Student: The target is an IS1 family transposase from Bacteroidota: MVKIAPLCIINGATQNCNYCYASTIIKNGLTLNGSQRYKCKVCKRRFVGNYKNRAYFPGTKENVIALNKEGCSVRSISRLLRICCNTVQKKILSLAKAACKPFISFNKSYEVDELCTFVGTKAKRVWIAYAYCRETKSVVDFVIGNRSKMTLQPMIDKLLSATPKIIYTDKHQTYATLIPADTHSTKYRGTNHIERKNLTLRTHLKRLSRRTICFSRSTAMLHACLMIYFFG

The starting nanobody, numbered sequentially, is: EVQLQASGGGLVQPGGSLRLSCAASGIDFDIANMSWYRQAPGKQREVVATIRKNGNTQYQDSVEGRFTISRDMAKNTVYLQMNSLKPEDTAVYFCNAEGYFYSPGWYWGQGTQVTVSS

The predicted pose of the binder on its target:
Amino acid sequence: MVKIAPLCIINGATQNCNYCYASTIIKNGLTLNGSQRYKCKVCKRRFVGNYKNRAYFPGTKENVIALNKEGCSVRSISRLLRICCNTVQKKILSLAKAACKPFISFNKSYEVDELCTFVGTKAKRVWIAYAYCRETKSVVDFVIGNRSKMTLQPMIDKLLSATPKIIYTDKHQTYATLIPADTHSTKYRGTNHIERKNLTLRTHLKRLSRRTICFSRSTAMLHACLMIYFFG
Amino acid sequence: EVQLQASGGGLVQPGGSLRLSCAASGIDFDIANMSWYRQAPGKQREVVATIRKNGNTQYQDSVEGRFTISRDMAKNTVYLQMNSLKPEDTAVYFCNAEGYFYSPGWYWGQGTQVTVSS
Repeated sequence: MVKIAPLCIINGATQNCNYCYASTIIKNGLTLNGSQRYKCKVCKRRFVGNYKNRAYFPGTKENVIALNKEGCSVRSISRLLRICCNTVQKKILSLAKAACKPFISFNKSYEVDELCTFVGTKAKRVWIAYAYCRETKSVVDFVIGNRSKMTLQPMIDKLLSATPKIIYTDKHQTYATLIPADTHSTKYRGTNHIERKNLTLRTHLKRLSRRTICFSRSTAMLHACLMIYFFG
Repeated sequence: EVQLQASGGGLVQPGGSLRLSCAASGIDFDIANMSWYRQAPGKQREVVATIRKNGNTQYQDSVEGRFTISRDMAKNTVYLQMNSLKPEDTAVYFCNAEGYFYSPGWYWGQGTQVTVSS
């Protein structure tokens, strides 16, 4: 559960905790520059009280990441953090730009999964495909588009360039054209063949995509949200 | 439009050196991941070296210690310094850029031939 909603009391005239927004804070000395330090009695964190804009509070980046990973929309994040939607969008893009995909390691095993979601309105369907490394138990790459060879090929070629042991996919014909038969397995079907953490991830992503609440008004913002979701 | 211009290939004797260059345009170079790949005749294209936007690098085992990937942010250029070249390094070398957000995709330069023989 994200802790920021029940603890957030917004008051532009008073000093609150920069992390949990609680009003129960005490003075905790001065910085070398003479700025007042505080300690929060709720979360026990220390902070400097010179921040005038909630978007620049220490901890705002961590809260945006956590809320994004729970599938909260820009509008919901804006409401929970008391930051305008445009600022939330700029924070998401900034965080996504800082996020790094892991390197593709040689001789690893991958599971490739897909889901359908929407951008803007429900009439604009998009597909997300992601590659999950069984050995590191983490996502290493994703693509957004449709189920075509053109959309999938960059991700698949990246995996193949590192001589993978095996790539598991469903039986969608495009994968058979992209992946050499000796490296490809479609025995991925059924939960007992899917790595346990990836199954949890897949289930969570599918729930979010069905509710159409989290991802984005644009493909660029969807890309940013997914960078944070997978790598943030 | 994203464009990658690779150069610097050539013929060299074993033990020699070459420096490949790849100038990029139409991509946000500050956030792009840049890589060098190579493909020998009849073989799968394989990653040789990658430099991420944070400056971290990764190398294929067979080239680590001999090759160095680097970049010049002012010139939007990525380099591959290849030292102690061996005949098995003979291949067409390609630069690659991974773009994000507003220019998402995987982009390739033209290949440049590197030939190591006596």

Tutor: All structures and binding effects here are computed, not measured.

Student: The first step is Ile31→Val/Tyr102→Ala. What do those binder residues touch?

Tutor: Ile31 in CDR1 rests against target Lys97, and Tyr102 in CDR3 against target Ala220. The pair is predicted to weaken binding. Val31 still reaches Lys97, but Ala102 has no lasting partner, and neighboring Phe101 loses target His223 and Met227. Removing the tyrosine ring may unsettle CDR3.

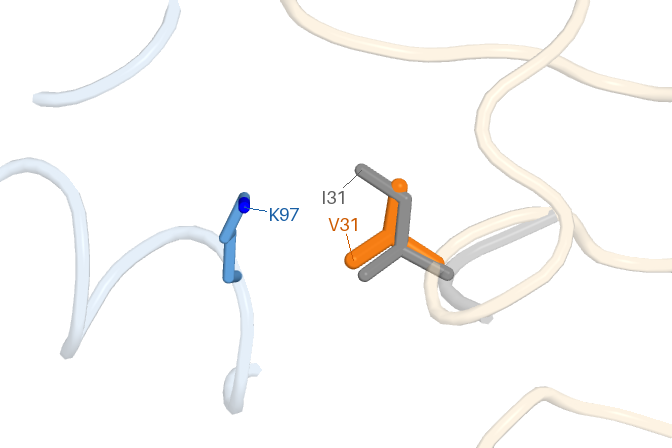
Ile31→Val beside target Lys97, with the old side chain gray, the new one orange and target residues blue. Only one of the repeated predictions is pictured each time, with dashes for its possible hydrogen bonds; the text follows the consensus of the predictions, so the two can differ.

Student: What about Ile31→Phe/Tyr102→Ala, from the same starting contacts?

Tutor: Predicted affinity is much lower. Phe31 keeps Lys97, while binder Phe101 again loses target His223. Only position 31 differs from the previous step, so phenylalanine fares worse there than valine, perhaps because of its bulk.

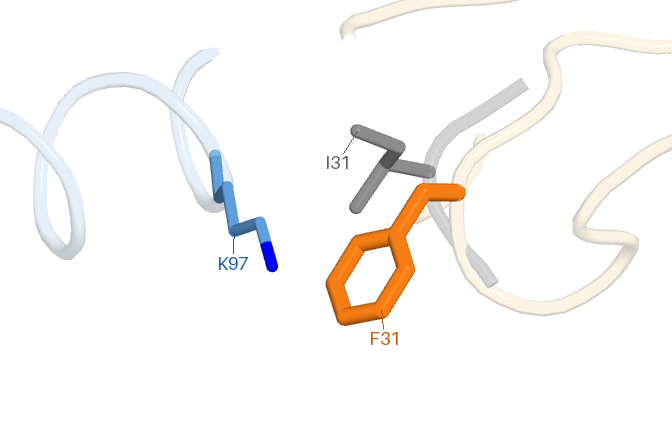
Ile31→Phe beside target Lys97.

Student: And Asn54→Trp/Tyr100→Met?

Tutor: Asn54 in CDR2 touches target Cys100, and Tyr100 in CDR3 touches target Lys101, His223 and Met227. This is computed to be strongly unfavorable. Trp54 keeps Cys100, but Met100 misses Lys101, and binder Phe101 loses its backbone hydrogen bond to His223. These modest changes hardly explain so large an effect.

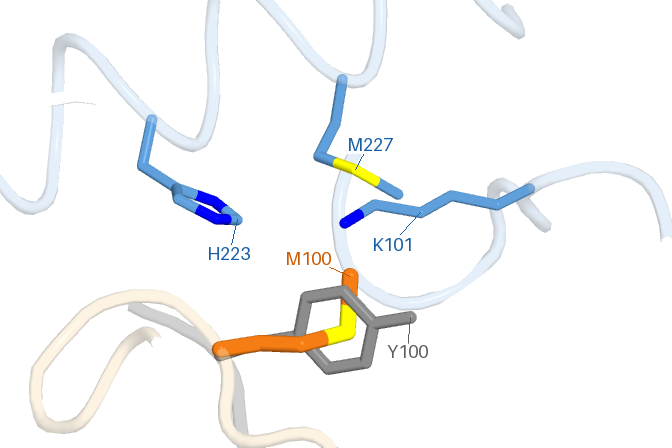
Tyr100→Met with target Lys101, His223 and Met227.

Student: Next is Glu98→Gln/Phe101→Ser, both in CDR3.

Tutor: Glu98 forms salt bridges with target Lys101 and Lys158. Phe101 lies against a helical patch including target Leu93, Ala96, His223 and Met227. The swaps are predicted to impair binding severely, and the nanobody can no longer be placed reliably. Losing either the charge or the large nonpolar ring could be responsible.

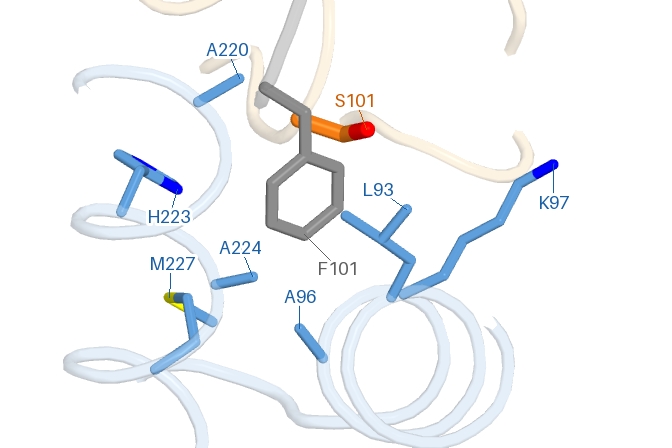
Phe101→Ser with the target patch that includes Leu93, Ala96, His223 and Met227.

Student: How does Glu98→Gln/Trp106→Ile fare?

Tutor: Glu98 bridges those two lysines, while CDR3's Trp106 covers target Pro154, Asp157 and Lys158. The variant is predicted to bind far more weakly, again without a dependable binding position. The shared glutamine points toward the lost charge, though neither step isolates it.

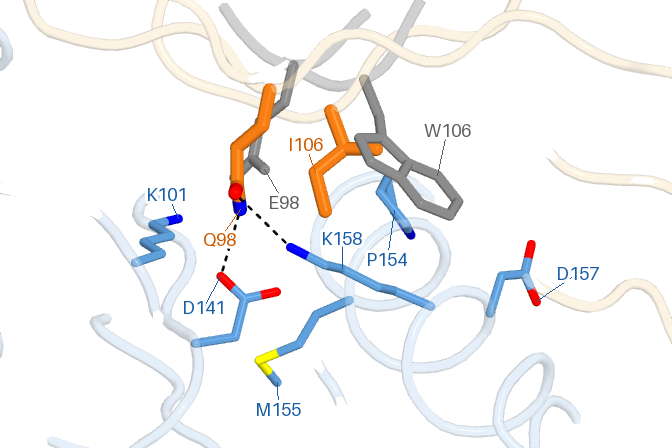
Glu98→Gln/Trp106→Ile with target Lys101, Pro154, Asp157 and Lys158.

Student: What happens with Arg52→Lys/Tyr102→Leu?

Tutor: Arg52 in CDR2 hydrogen-bonds to the backbone of target Lys101 and touches target Phe103; Tyr102 meets target Ala220. Predicted affinity is lower. Lys52 keeps both contacts and adds target Pro102, but Leu102 finds no stable partner. Binder Phe101 loses target Met227 and its hydrogen bond to His223, again suggesting a disturbed CDR3.

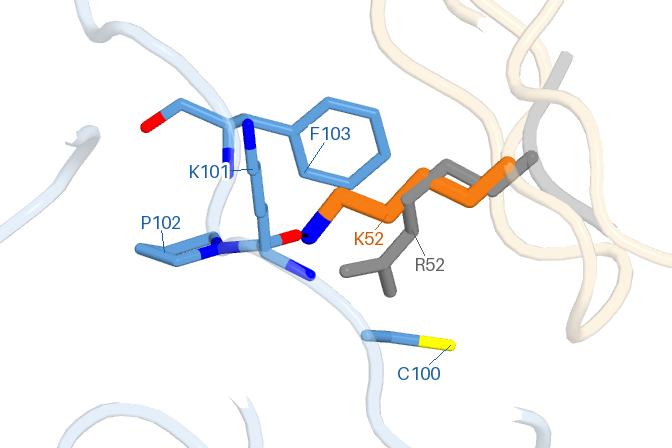
Arg52→Lys beside the target loop from Cys100 to Phe103.

Student: Then Arg52→Leu/Glu98→Asp, which alters that same arginine and the glutamate bridging the target's lysines?

Tutor: This is predicted to strengthen binding, and it becomes the current lead. Leu52 gives up the hydrogen bond but nestles against target Cys100 and Phe103, while Asp98 keeps both salt bridges. Binder Asn33 now hydrogen-bonds to the backbone of target Lys101, and binder Gln58 to that of target Ile104. Leucine plausibly suits this nonpolar spot while Asn33 takes over the polar role, but either swap could supply the gain.

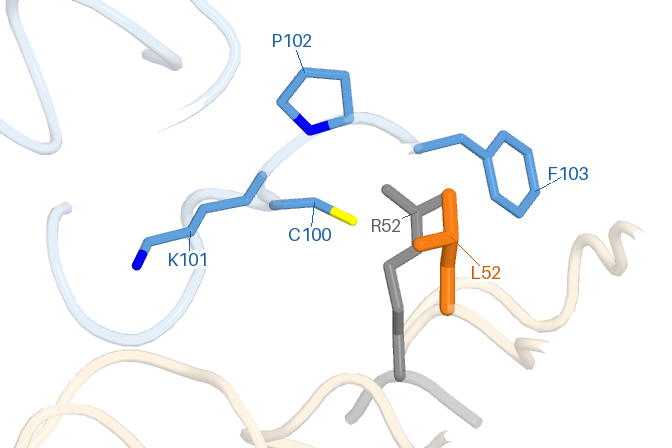
Arg52→Leu with target Cys100, Lys101, Pro102 and Phe103.

Student: From that lead, what does Leu52→Arg/Tyr100→Asp do?

Tutor: Leu52 touches target Cys100 and Phe103, and Tyr100 now spreads across target Ala96, Lys97, His223, Ala224 and Met227. The change is computed to be unfavorable. Arg52 regains its hydrogen bond as binder Asn33 loses its own, and Asp100 only grazes the helical patch. A short, charged side chain probably covers that largely nonpolar surface poorly.

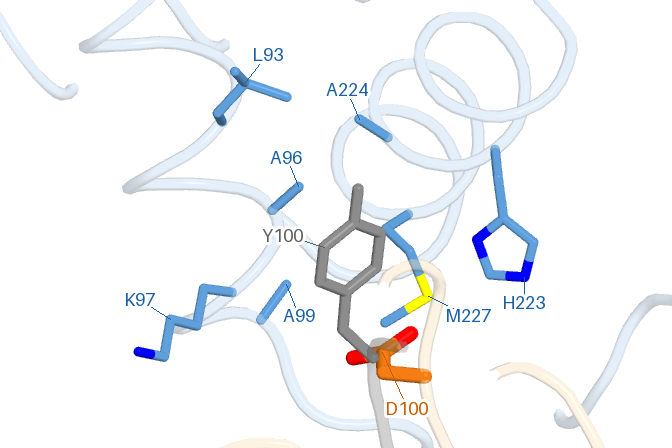
Tyr100→Asp with target Ala96, Lys97, His223, Ala224 and Met227.

Student: And Thr50→Phe/Asp98→Asn?

Tutor: Thr50 in CDR2 sits against target Phe103, and Asp98 pairs with target Lys101 and Lys158. Predicted affinity is far lower, with no trustworthy arrangement of the complex. Asparagine keeps aspartate's size but drops its charge, which again implicates the salt bridges. Phe50 might also crowd the interface.

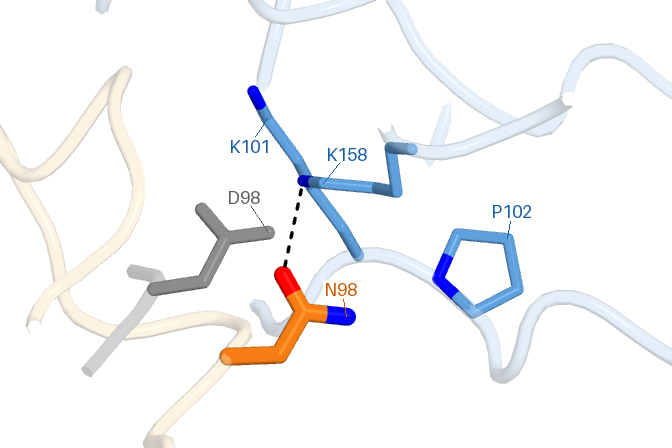
Asp98→Asn with target Lys101, Pro102 and Lys158.

Student: What about Ile31→Leu/Leu52→Lys?

Tutor: Ile31 contacts target Lys97, and Leu52 contacts target Cys100 and Phe103. These swaps are predicted to weaken binding greatly. Leu31 keeps its contact. Lys52 bonds to the backbone of target Lys101 but leaves Cys100, and the hydrogen bonds from binder Asn33 and Gln58 vanish. A long, positive residue at 52 may displace that network, though Leu31 could contribute too.

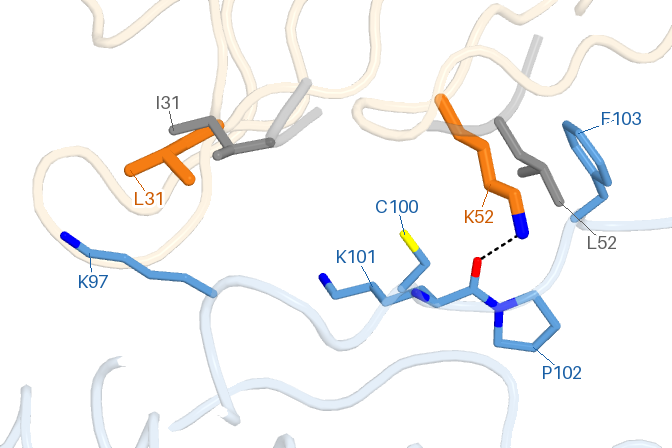
Ile31→Leu/Leu52→Lys with target Lys97, Cys100, Lys101 and Phe103.

Student: How about Phe101→Tyr/Pro104→Asn in CDR3?

Tutor: In the current lead, Phe101 only brushes target His223, and Pro104 has no consistent contact. The variant is predicted to bind more tightly and becomes the current lead. Tyr101 lies against target Leu93, Ala96 and Lys97, and its backbone hydrogen-bonds to target His223 and Ala224. Asn104 touches target Val143 and bonds to the backbone of target Ile144. Binder Ser103 also bonds to His223, while binder Tyr100 largely withdraws. Replacing the rigid proline may let the loop reseat, although the two swaps cannot be credited separately.

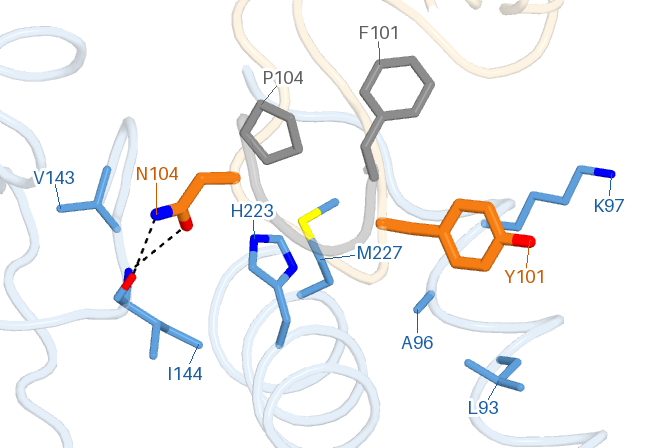
Phe101→Tyr/Pro104→Asn, with the old binder overlaid on the new pose, near target Leu93, Lys97, Val143, Ile144 and His223.

Student: What comes of Leu52→Trp/Asp98→Tyr?

Tutor: Leu52 still meets target Cys100 and Phe103, and Asp98 the two target lysines. The pair is predicted to impair binding sharply, leaving the nanobody's placement uncertain. Tyrosine cannot form salt bridges, and either large ring may be hard to accommodate.

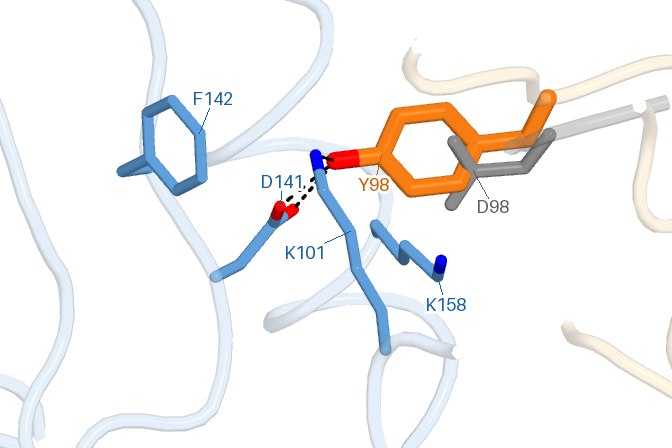
Asp98→Tyr with target Lys101, Asp141, Phe142 and Lys158.

Student: And Tyr102→Lys/Ser103→Asp?

Tutor: Tyr102 leans on target Ala220, and Ser103's backbone bonds to target His223. Predicted affinity is essentially unchanged, so the current lead stays. Both new residues only skim the target, and binder Tyr101 loses its bond to target Ala224. The contacts don't explain this tolerance, but tyrosine at 102 appears dispensable in this setting.

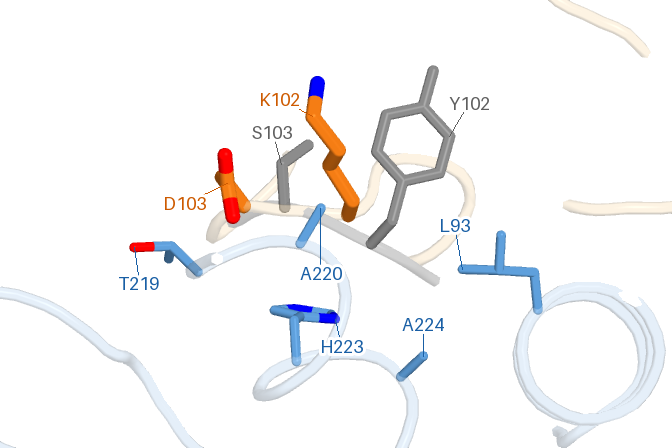
Tyr102→Lys/Ser103→Asp with target Ala220, His223 and Ala224.

Student: What does Lys53→Tyr/Asn104→Tyr do?

Tutor: Lys53 in CDR2 hydrogen-bonds to the backbones of target Lys97 and Ala99 and touches target Cys100. Asn104 engages target Val143 and Ile144. The step is computed to be highly unfavorable, and no convincing complex emerges. Bulky rings probably cannot reproduce those backbone bonds, though either swap might be responsible.

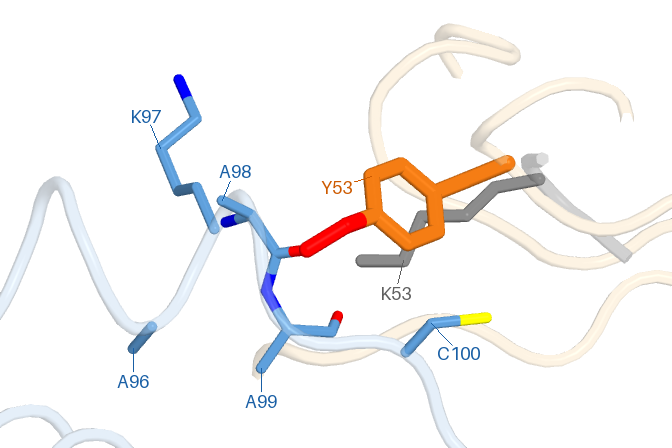
Lys53→Tyr beside the target stretch from Ala96 to Cys100.

Student: And Tyr100→Val/Trp106→Tyr?

Tutor: Tyr100 now makes only glancing contact with target His223, while Trp106 covers target Pro154, Asp157 and Lys158. Predicted binding stays about the same, and the current lead is kept. Val100 remains marginal, Tyr106 retains Pro154 and Lys158, and binder Asp98 loses its bridge to target Lys101. Another aromatic ring seems sufficient at 106, and one salt bridge may be enough here.

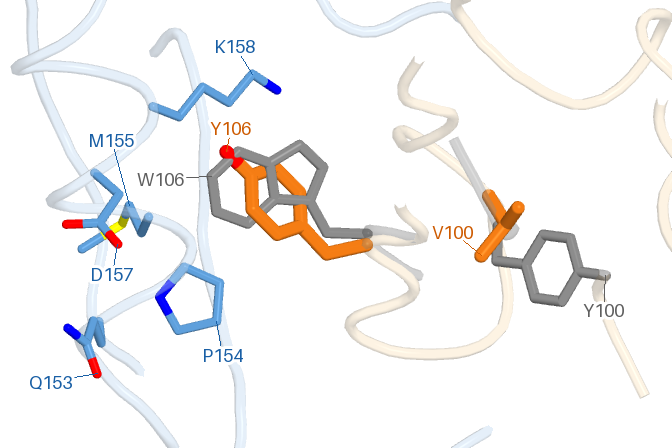
Tyr100→Val/Trp106→Tyr with target Pro154, Asp157 and Lys158.

Student: Which design comes out best overall?

Tutor: The one carrying Arg52→Leu/Glu98→Asp/Phe101→Tyr/Pro104→Asn, which is predicted to bind far more tightly than the start, with a confidently modelled interface: EVQLQASGGGLVQPGGSLRLSCAASGIDFDIANMSWYRQAPGKQREVVATILKNGNTQYQDSVEGRFTISRDMAKNTVYLQMNSLKPEDTAVYFCNADGYYYSNGWYWGQGTQVTVSS

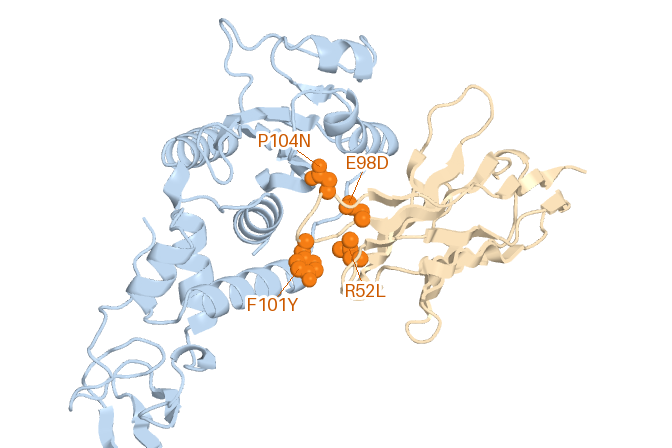
The final complex, with the target pale blue, the binder pale orange and side chains that differ from the start as orange spheres.

Student: What does this target want from a binder?

Tutor: With the caution that swaps came in pairs, the predictions favor a negative charge at binder position 98, facing target Lys101 and Lys158. Every variant that neutralizes it loses its modelled binding position.

In CDR3 they also favor an aromatic residue at 101 against the target's helices, asparagine at 104 to bond with the backbone of target Ile144, and an aromatic ring at 106 over target Pro154 and Lys158. In CDR2 they favor leucine at 52 beside target Cys100 and Phe103, and lysine at 53 for backbone hydrogen bonds. Ile31 is best retained, as is framework Val47, which meets target Phe106 and Ser161. Binder positions 100, 102 and 103 look more forgiving once Tyr101 and Asn104 are present.

Beyond an uncharged residue at 98, the predictions argue against serine at 101, positive charge at 52, and bulky rings at 31, 50, 52, 53, 54 or 104.